# Shaping a nanobody against a BrnT family toxin

This site on a BrnT family toxin from Pseudomonadota poses a mixed chemical problem. Acidic side chains and strand backbone, both of which need polar partners when they lose water, lie beside methionine, proline and aromatic rings. A binder has to cover the greasy surface without stranding the polar groups.

Target sequence: MNTWDEHKRVLNIQNHQIDFADCETVFDLPMISKEDTRHAYGECRMQSLCLWRGQVVFVVWVERPTGAHLISVRKAEKHEQRYYYANVTY

Starting nanobody (VHH), 125 residues: EVQLLESGGGLVQPGGSLRLSCAASGFTFSDYIMSWVRQAPGKGPEWVSGIRRLSGIKYYARSVKGRFTISRDNSKNTLYLQMNSLRAEDTAVYYCARNRPGLYIPGNLDLLDYRGQGTLVTVSS

In silico complex, binder last:
């Protein structure tokens, strides 16, 4: 189950035109994930390229026992899309 | 020292089920993404499934999706693979494997740093 801060949800709509509430299935398909070590205390943020609704999105999130806590979701840049398709070969 | 010990393999008829287990020791199990890899006789290794540390987000190769279920119990340091609707092409040695921290790419075997000795699954009439 995805969770988020409501403040971050509002900012994500404003900045990226994506509502976290619409992203229930964002992790359902294979994704590339990297740990973001720039936040050294508390929780480690994940950076993922996910295939969602026919497009690659870049997701920043925190892994919790109850599921993913969303920080931001944006459309992937062209080079990120190429990286996703070049490496996800299940 | 990292140790991964698979069990639960055996002989089963097509359409049957098996449940594999992997006992992990020598590392903090809950800190790692874990995977199953299989190797059929005379073939190269094939990634089967992966599972994230805490969230329970799961990944499957297209060839097993809908038939296999990966799971983990971090309190028991154990990884599982429930295999249903087994087919002859599922015959292989199945390995429990640990993903290197930092980067996860499903299907990329070069990102796996340890694997166990394997358990043989034979699907045959």
């Amino acid at each position: 189950m995805n969770t988020w801060d409501e403040h971050k949800r509002v900012l994500n709509i404003q900045n990226h035109q994506i509502d976290f509430a619409d992203c229930e299935t964002v992790f359902d398909l294979p994704m590339i994930s990297k740990e973001d070590t720039r936040h050294a205390y508390g929780e480690c943020r994940m950076q993922s390229l996910c295939l969602w609704r026919g497009q690659v999105v870049f997701v920043v999130w925190v892994e919790r026992p109850t599921g993913a806590h969303l920080i931001s979701v944006r459309k992937a840049e062209k080079h990120e899309q190429r990286y996703y398709y070049a490496n996800v070969t299940y | 020292e990292v140790q991964l010990l698979e069990s639960g393999g055996g002989l089963v008829q097509p359409g049957g089920s098996l449940r594999l287990s992997c006992a992990a020791s020598g590392f903090t199990f809950s800190d790692y993404i874990m995977s199953w890899v299989r190797q059929a006789p005379g073939k190269g290794p094939e990634w089967v499934s992966g599972i994230r540390r805490l969230s329970g987000i799961k990944y499957y190769a297209r060839s097993v999706k809908g038939r296999f279920t990966i799971s983990r119990d971090n309190s028991k340091n154990t990884l599982y693979l429930q295999m249903n609707s087994l087919r002859a092409e599922d015959t292989a040695v199945y390995y429990c494997a640990r993903n290197r921290p930092g980067l996860y790419i499903p299907g990329n075997l070069d990102l796996l740093d340890y694997r166990g000795q394997g358990t043989l699954v034979t699907v045959s009439s």

Numbering runs sequentially along each chain and follows no antibody scheme. All structures and mutation effects here are computed predictions, not measurements.

At the start, the binder's CDR2 loop surrounds target Glu63 and reaches target Phe27, Met31 and Trp61. Its CDR3 loop makes backbone hydrogen bonds with target Ser33 and Glu35 and rests against neighbouring side chains. Each variant is built on, and compared with, the best design so far, called the template.

## L54M and I105Q

Together, L54M and I105Q probably leave the nanobody binding far less tightly, according to the prediction. In the template, binder Leu54 (CDR2) touches target Glu63 and offers it a backbone hydrogen bond, while binder Ile105 (CDR3) lies against target Ile32 and Asn87. The variant cannot be placed reliably. A polar glutamine may suit the isoleucine's position poorly, but the two effects are not separated. Neither mutation is kept.

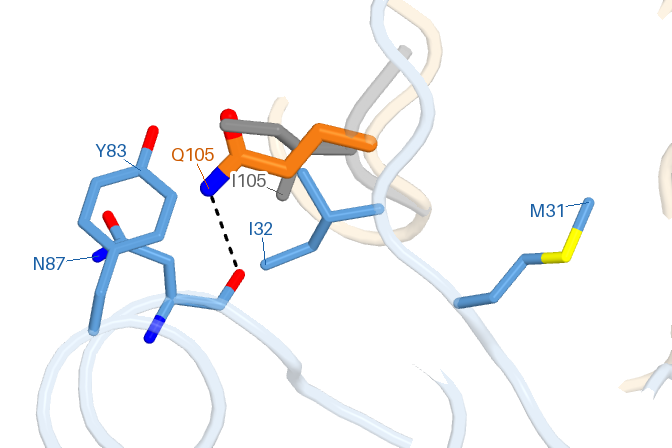
I105Q near target Met31, Ile32, Tyr83 and Asn87, with the old side chain gray, the new one orange and target residues blue. Only one of the repeated predictions is pictured each time, with dashes for its possible hydrogen bonds; the text follows the consensus of the predictions, so the two can differ.

## S55T

Per the model, S55T probably makes little difference to affinity. Binder Ser55, in CDR2, hydrogen-bonds to target Glu63 through both backbone and side chain, and touches target Gly67. Threonine retains a hydroxyl but makes no consistent contact here, while binder Tyr59 picks up target Pro30. These changes may offset each other. The template stands.

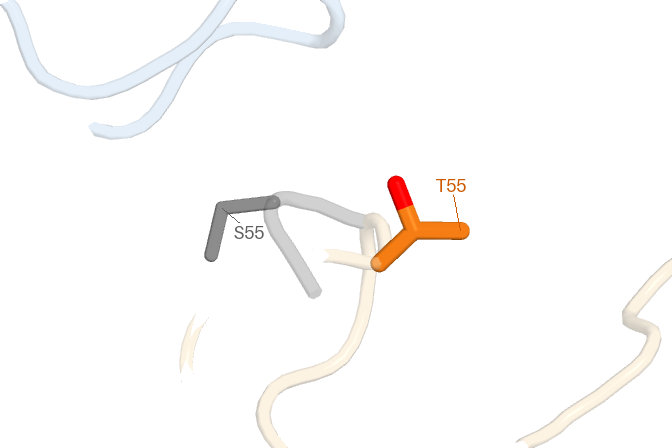
S55T, with the old binder laid onto the new pose and no target residue close enough to draw.

## G102Y

Modelling G102Y suggests essentially unchanged binding. Binder Gly102, in CDR3, pairs its backbone with that of target Glu35. Tyrosine preserves this bond and adds packing against target Glu35 and Thr37, so extra contact need not bring a predicted gain. Glycine stays.

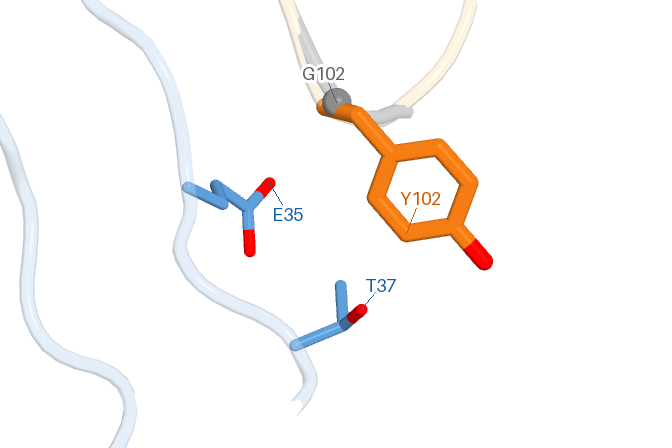
G102Y beside target Glu35 and Thr37.

## I105T

It seems from the prediction that the I105T variant binds far less strongly than the template. Threonine is branched like isoleucine, but smaller and polar, and no dependable binding geometry emerges. This single mutation suggests that the nonpolar bulk of binder Ile105 against target Ile32 and Asn87 matters greatly. Isoleucine is retained.

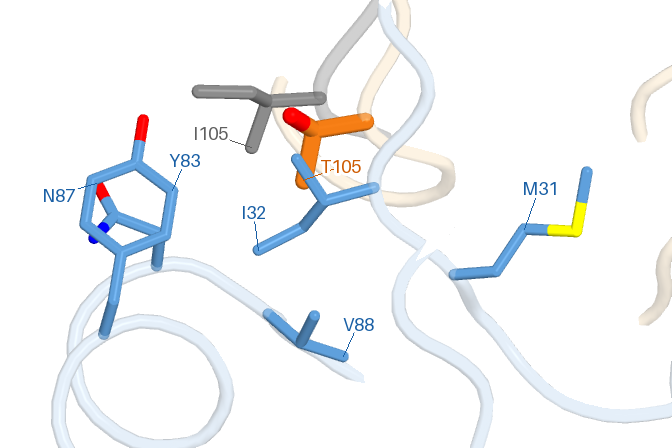
I105T among target Met31, Ile32, Tyr83, Asn87 and Val88.

## G102L and I105T

Combining G102L with I105T is expected to leave the nanobody binding far less tightly. The model finds no convincing arrangement, so the fate of the contacts with target Glu35, Ile32 and Asn87 is unknown. Since I105T alone gives a large predicted loss, this says little about leucine at binder position 102. Both are discarded.

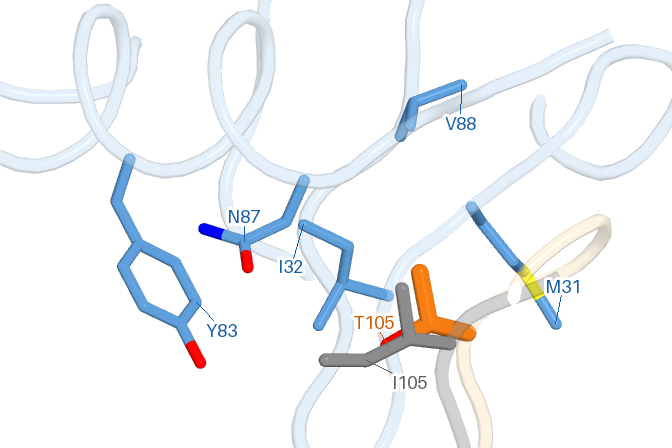
I105T in the double mutant, with target Met31, Ile32, Tyr83, Asn87 and Val88.

## L54K and G102K

Per the model, L54K with G102K probably lowers affinity sharply. The replaced binder residues contact target Glu63 and Glu35, respectively, so lysines look complementary on paper. Yet the variant has no trustworthy pose, and no contacts reveal which mutation is responsible. In general, an exposed salt bridge may not repay the cost of ordering and desolvating a lysine. The template is unchanged.

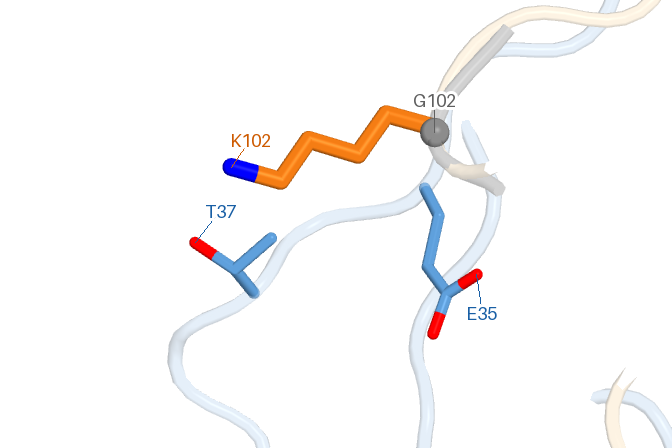
G102K near target Glu35 and Thr37.

## S55F and I57T

Modelling S55F with I57T suggests much poorer binding. Phenylalanine removes the binder hydroxyl that bonds to target Glu63, and threonine shrinks the CDR2 side chain covering target Phe27, Met31 and Trp61. Either could be costly, and with the complex too uncertain to interpret, neither can be singled out. The pair is dropped.

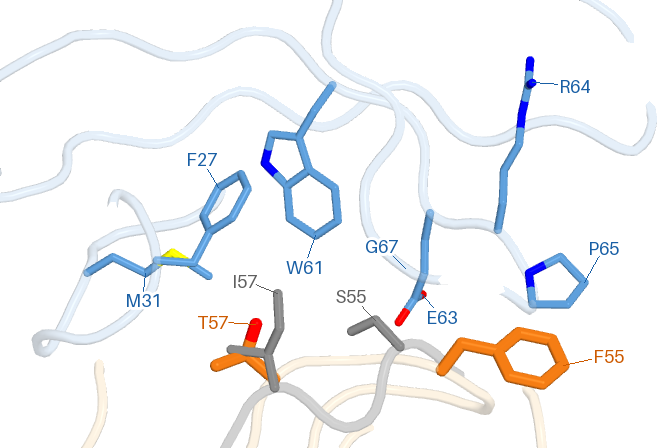
S55F and I57T with target residues including Phe27, Met31, Trp61, Glu63 and Gly67.

## S55T and P101K

The variant carrying S55T and P101K seems, in the model, to bind more strongly than the template. Here binder Thr55 reproduces serine's hydrogen bonds to target Glu63 and its contact with target Gly67. In CDR3, Pro101 has no lasting contact, and Lys101 only grazes target Glu35. Binder Tyr59 gains target Pro30, while binder Arg53 loses its salt bridge to target Glu35 and binder Ile57 leaves target Trp61.

Because S55T alone is neutral, P101K appears to supply the gain, alone or in concert with threonine. The contacts do not explain how. Both mutations enter the template.

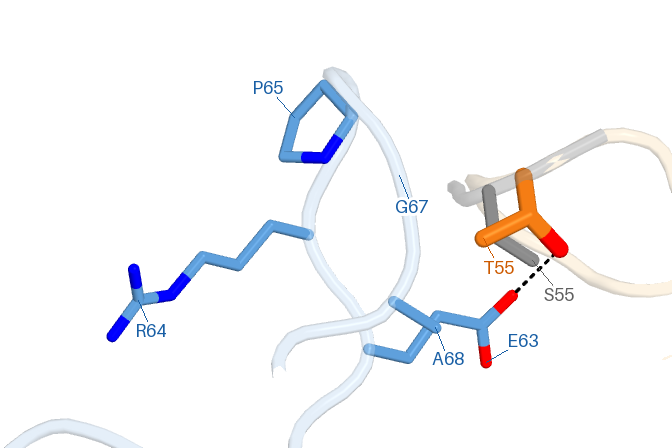
S55T beside target Glu63, Arg64, Pro65, Gly67 and Ala68.

## T55H

T55H probably leaves the nanobody binding less tightly, by the model's estimate. Binder His55 still touches target Gly67 but loses both hydrogen bonds to target Glu63. The salt bridge from binder Arg53 to target Glu35 returns without making up the difference. A small hydroxyl-bearing residue seems to fit better than a ring, and Thr55 stays.

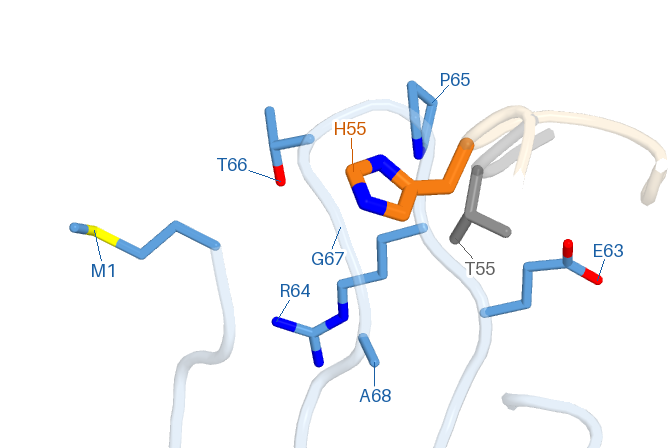
T55H with target Met1 and the stretch from Glu63 to Ala68.

## R53S and Y59M

Per the model, R53S with Y59M probably boosts affinity. In this template, binder Arg53 only brushes target Glu63, and Ser53 has no regular partner. Further along CDR2, Met59 takes over tyrosine's contacts with target Pro30 and Met31. Binder Ile57 gains packing against target Met31 and Trp61, and binder Pro106 against target Ile32, although binder Leu54 loses its backbone bond to target Glu63.

Slimmer side chains may let the loops settle onto the nonpolar surface, but the credit belongs to the pair. Both are carried forward.

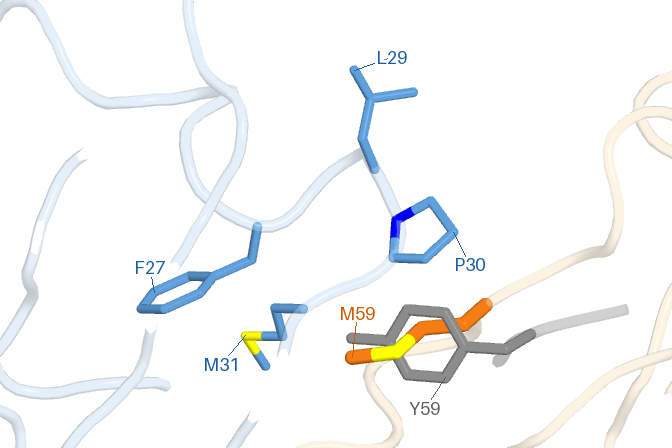
Y59M near target Phe27, Leu29, Pro30 and Met31.

## M59W and L103H

Modelling M59W with L103H suggests far poorer binding. Binder Trp59 still meets target Pro30 and Met31, and His103 in CDR3 meets target Lys34, as leucine does. The losses lie elsewhere: binder Ile57 parts from target Met31, and binder Pro106 from target Ile32. The large indole may displace its neighbours, though histidine could also contribute. Neither is adopted.

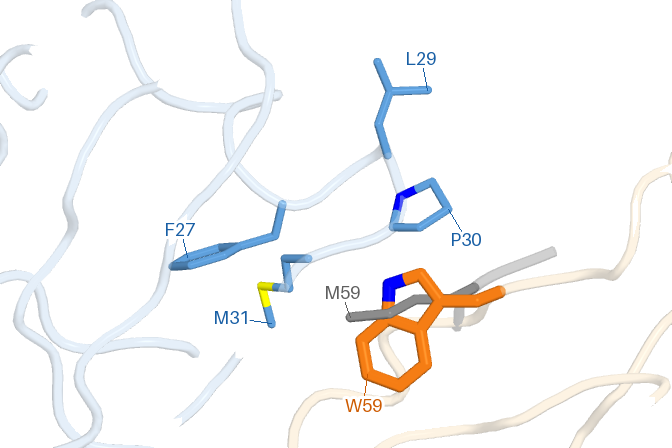
M59W near target Phe27, Leu29, Pro30 and Met31.

## L54W and P106V

It seems from the model that the variant with L54W and P106V binds much less strongly than the template. Binder Trp54 keeps leucine's contacts with target Glu63, Arg64 and Pro65 and restores the backbone bond to that glutamate. In CDR3, Pro106 covers target Pro30, Met31 and Ile32, whereas Val106 touches target Pro30, Val88 and Tyr90 and bonds to the backbone of target Met31. Binder Thr55 also reaches target Ala68.

These contacts do not account for the loss. Giving up proline's rigidity is one possible cause, and tryptophan's bulk another. The template stands.

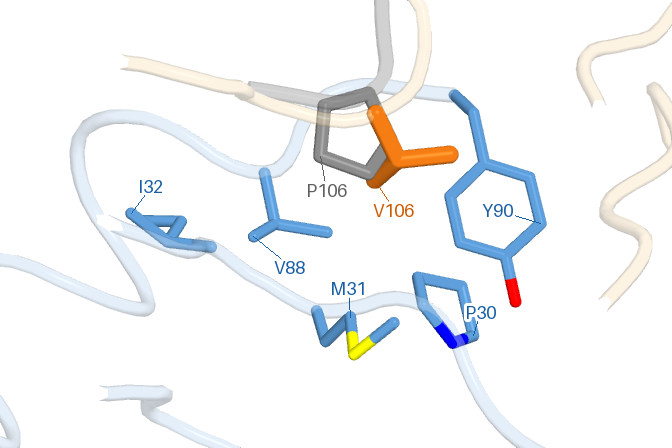
P106V among target Pro30, Met31, Ile32, Val88 and Tyr90.

## T55P and G107D

T55P with G107D is predicted to leave the nanobody binding far less tightly. Proline has neither the backbone NH nor the hydroxyl that binder Thr55 offers target Glu63. Binder Gly107 has no stable contact, but aspartate there could restrict the shape of CDR3. With no reliable pose, both explanations remain conjecture, and neither mutation is kept.

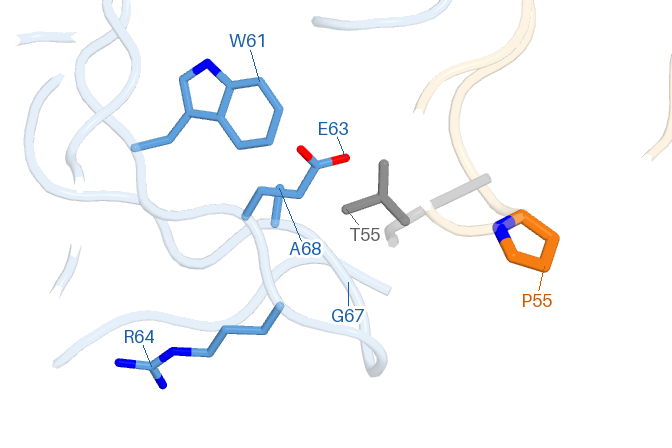
T55P, with the variant laid onto the earlier design's pose, near target Trp61, Glu63, Arg64, Gly67 and Ala68.

## L54Y and L103S

Per the model, L54Y with L103S probably lowers affinity greatly. Binder Tyr54 keeps leucine's partners and adds a backbone bond to target Glu63, while binder Thr55 gains target Ala68. However, binder Ser103 merely skims target Ser33 and Lys34, where leucine rests against the lysine. Binder Pro106 loses target Pro30 and Ile32, and binder Arg52 stops packing against target Glu63. CDR3 may be less well seated, through either mutation. Both are set aside.

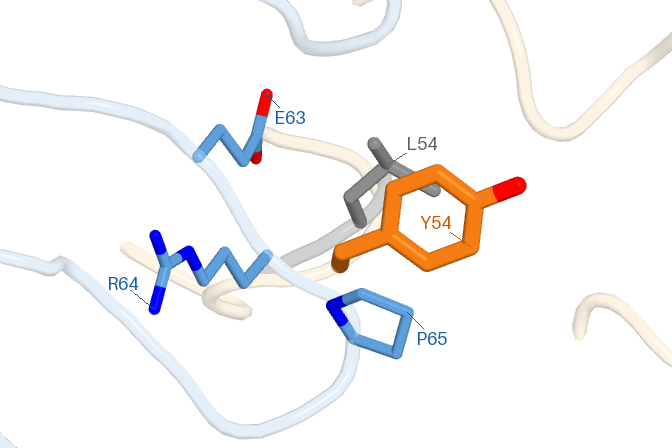
L54Y beside target Glu63, Arg64 and Pro65.

## D31S

Modelling D31S suggests about the same binding. Neither aspartate nor serine at this CDR1 position engages the target consistently, which plausibly explains why removing the charge matters so little. The binder keeps Asp31.

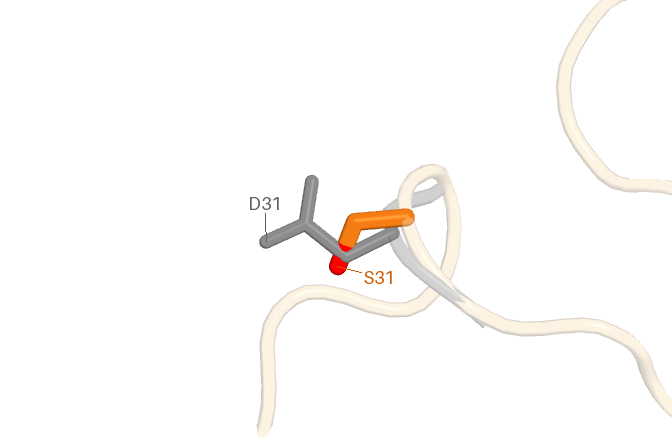
D31S, with no target residue near enough to draw.

## R52F

The R52F variant seems, as modelled, to bind more strongly than the template. Binder Arg52, in CDR2, lies against target Trp61 and forms a salt bridge with target Glu63. Phenylalanine gives up the bridge but touches both residues and extends to target Met31 and Ser33. Meanwhile, target Glu63 gains hydrogen bonds from the backbone and side chain of binder Ser53 and the backbone of binder Leu54. Binder Pro106 loses target Ile32.

A reasonable inference is that the ring suits the nonpolar patch while neutral donors satisfy the carboxylate, making the salt bridge dispensable. R52F joins the template.

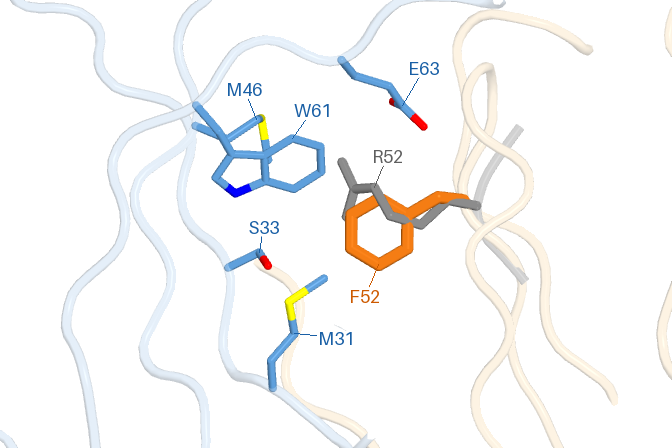
R52F among target Met31, Ser33, Met46, Trp61 and Glu63.

## Y104H

Y104H probably leaves the nanobody binding about as tightly, in the prediction. Both residues at this CDR3 position bond backbone to backbone with target Ser33, an interaction that does not directly use the ring. Binder Pro106 regains target Ile32 as binder Met59 loses target Met31. Tyrosine remains.

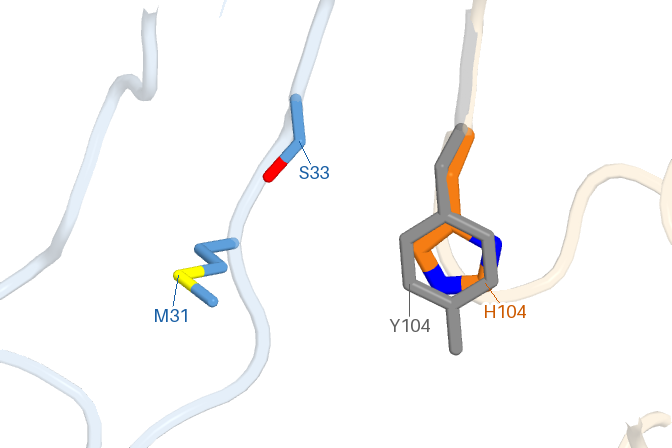
Y104H beside target Met31 and Ser33.

## L54E

Per the model, L54E probably lowers affinity. Binder Glu54 retains the backbone bond and packing with target Glu63 but loses leucine's contact with target Pro65. Binder Met59 gains target Leu29. Placing like charges together while removing nonpolar contact is a plausible cost, and Leu54 stays.

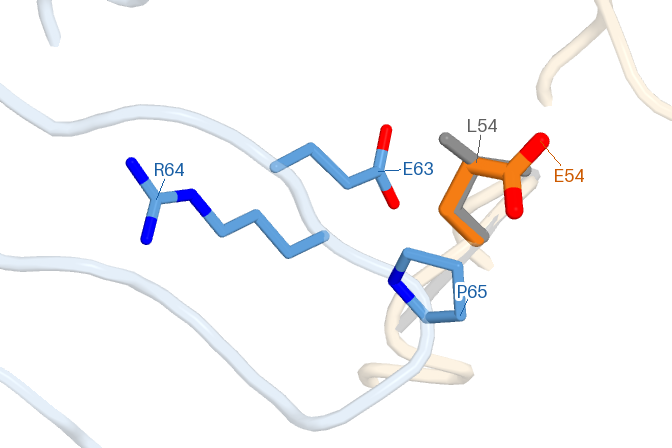
L54E beside target Glu63, Arg64 and Pro65.

## G102R

Modelling G102R suggests poorer binding. Binder Arg102 keeps the backbone bond to target Glu35 and leans against that residue without forming a salt bridge. Since tyrosine is tolerated here in an earlier template, size alone is an unlikely explanation, and an unpaired charge may be the burden. Glycine is kept.

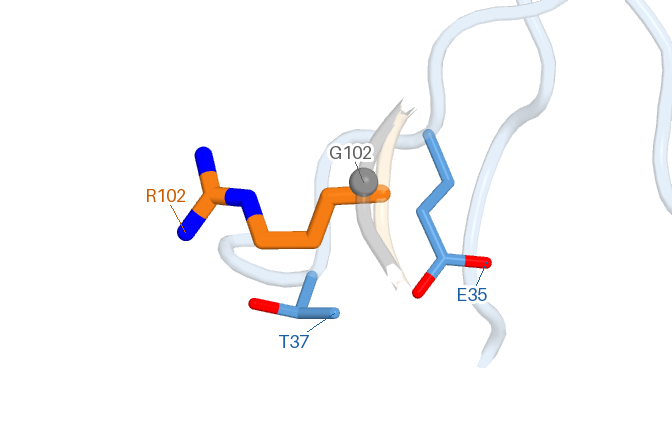
G102R near target Glu35 and Thr37.

## The resulting design

The best design overall is the R52F variant, which also carries R53S, S55T, Y59M and P101K. It is predicted to bind far better than the starting nanobody, and its interface is modelled with confidence.

Final sequence: EVQLLESGGGLVQPGGSLRLSCAASGFTFSDYIMSWVRQAPGKGPEWVSGIFSLTGIKMYARSVKGRFTISRDNSKNTLYLQMNSLRAEDTAVYYCARNRKGLYIPGNLDLLDYRGQGTLVTVSS

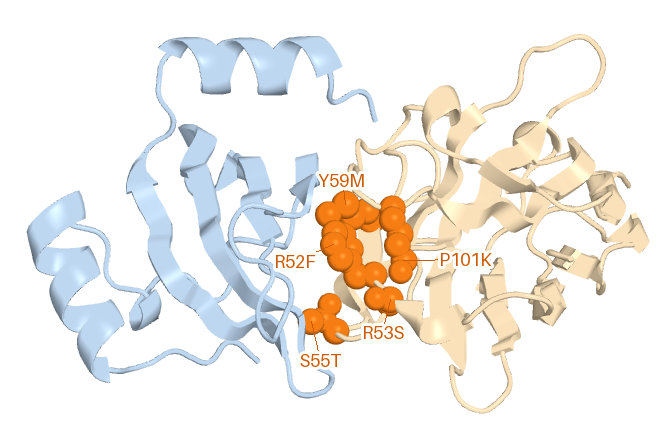
The whole final complex, with the target pale blue, the binder pale orange and the side chains that differ from the start as orange spheres.

## What this target wants from a binder

In CDR2, the predictions favor nonpolar cover beside neutral hydrogen-bond donors. Binder Phe52, Ile57 and Met59 together cover target Phe27, Pro30, Met31 and Trp61. The binder backbone from 53 to 55 cradles target Glu63, helped by the small hydroxyl side chains of Ser53 and Thr55, while binder Leu54 reaches target Pro65.

In CDR3, they favor keeping the backbone pairing of binder positions 102 and 104 with target Glu35 and Ser33, where some side-chain changes are tolerated. Hydrophobic binder Ile105 belongs against target Ile32 and Asn87. Binder Lys101 appears helpful despite little contact. Binder Leu103 and Pro106 are prudent to keep, although both are changed only in pairs, and the contact of framework Arg62 with target Tyr90 is untested.

The predictions argue against a polar replacement at binder position 105, histidine at 55, glutamate at 54 and arginine at 102. Large rings at 54 and tryptophan at 59 are also suspect, on paired evidence only. Above all, they favor side chains that fit the nonpolar surface and preserve the hydrogen bonds over those that simply add bulk or opposite charge.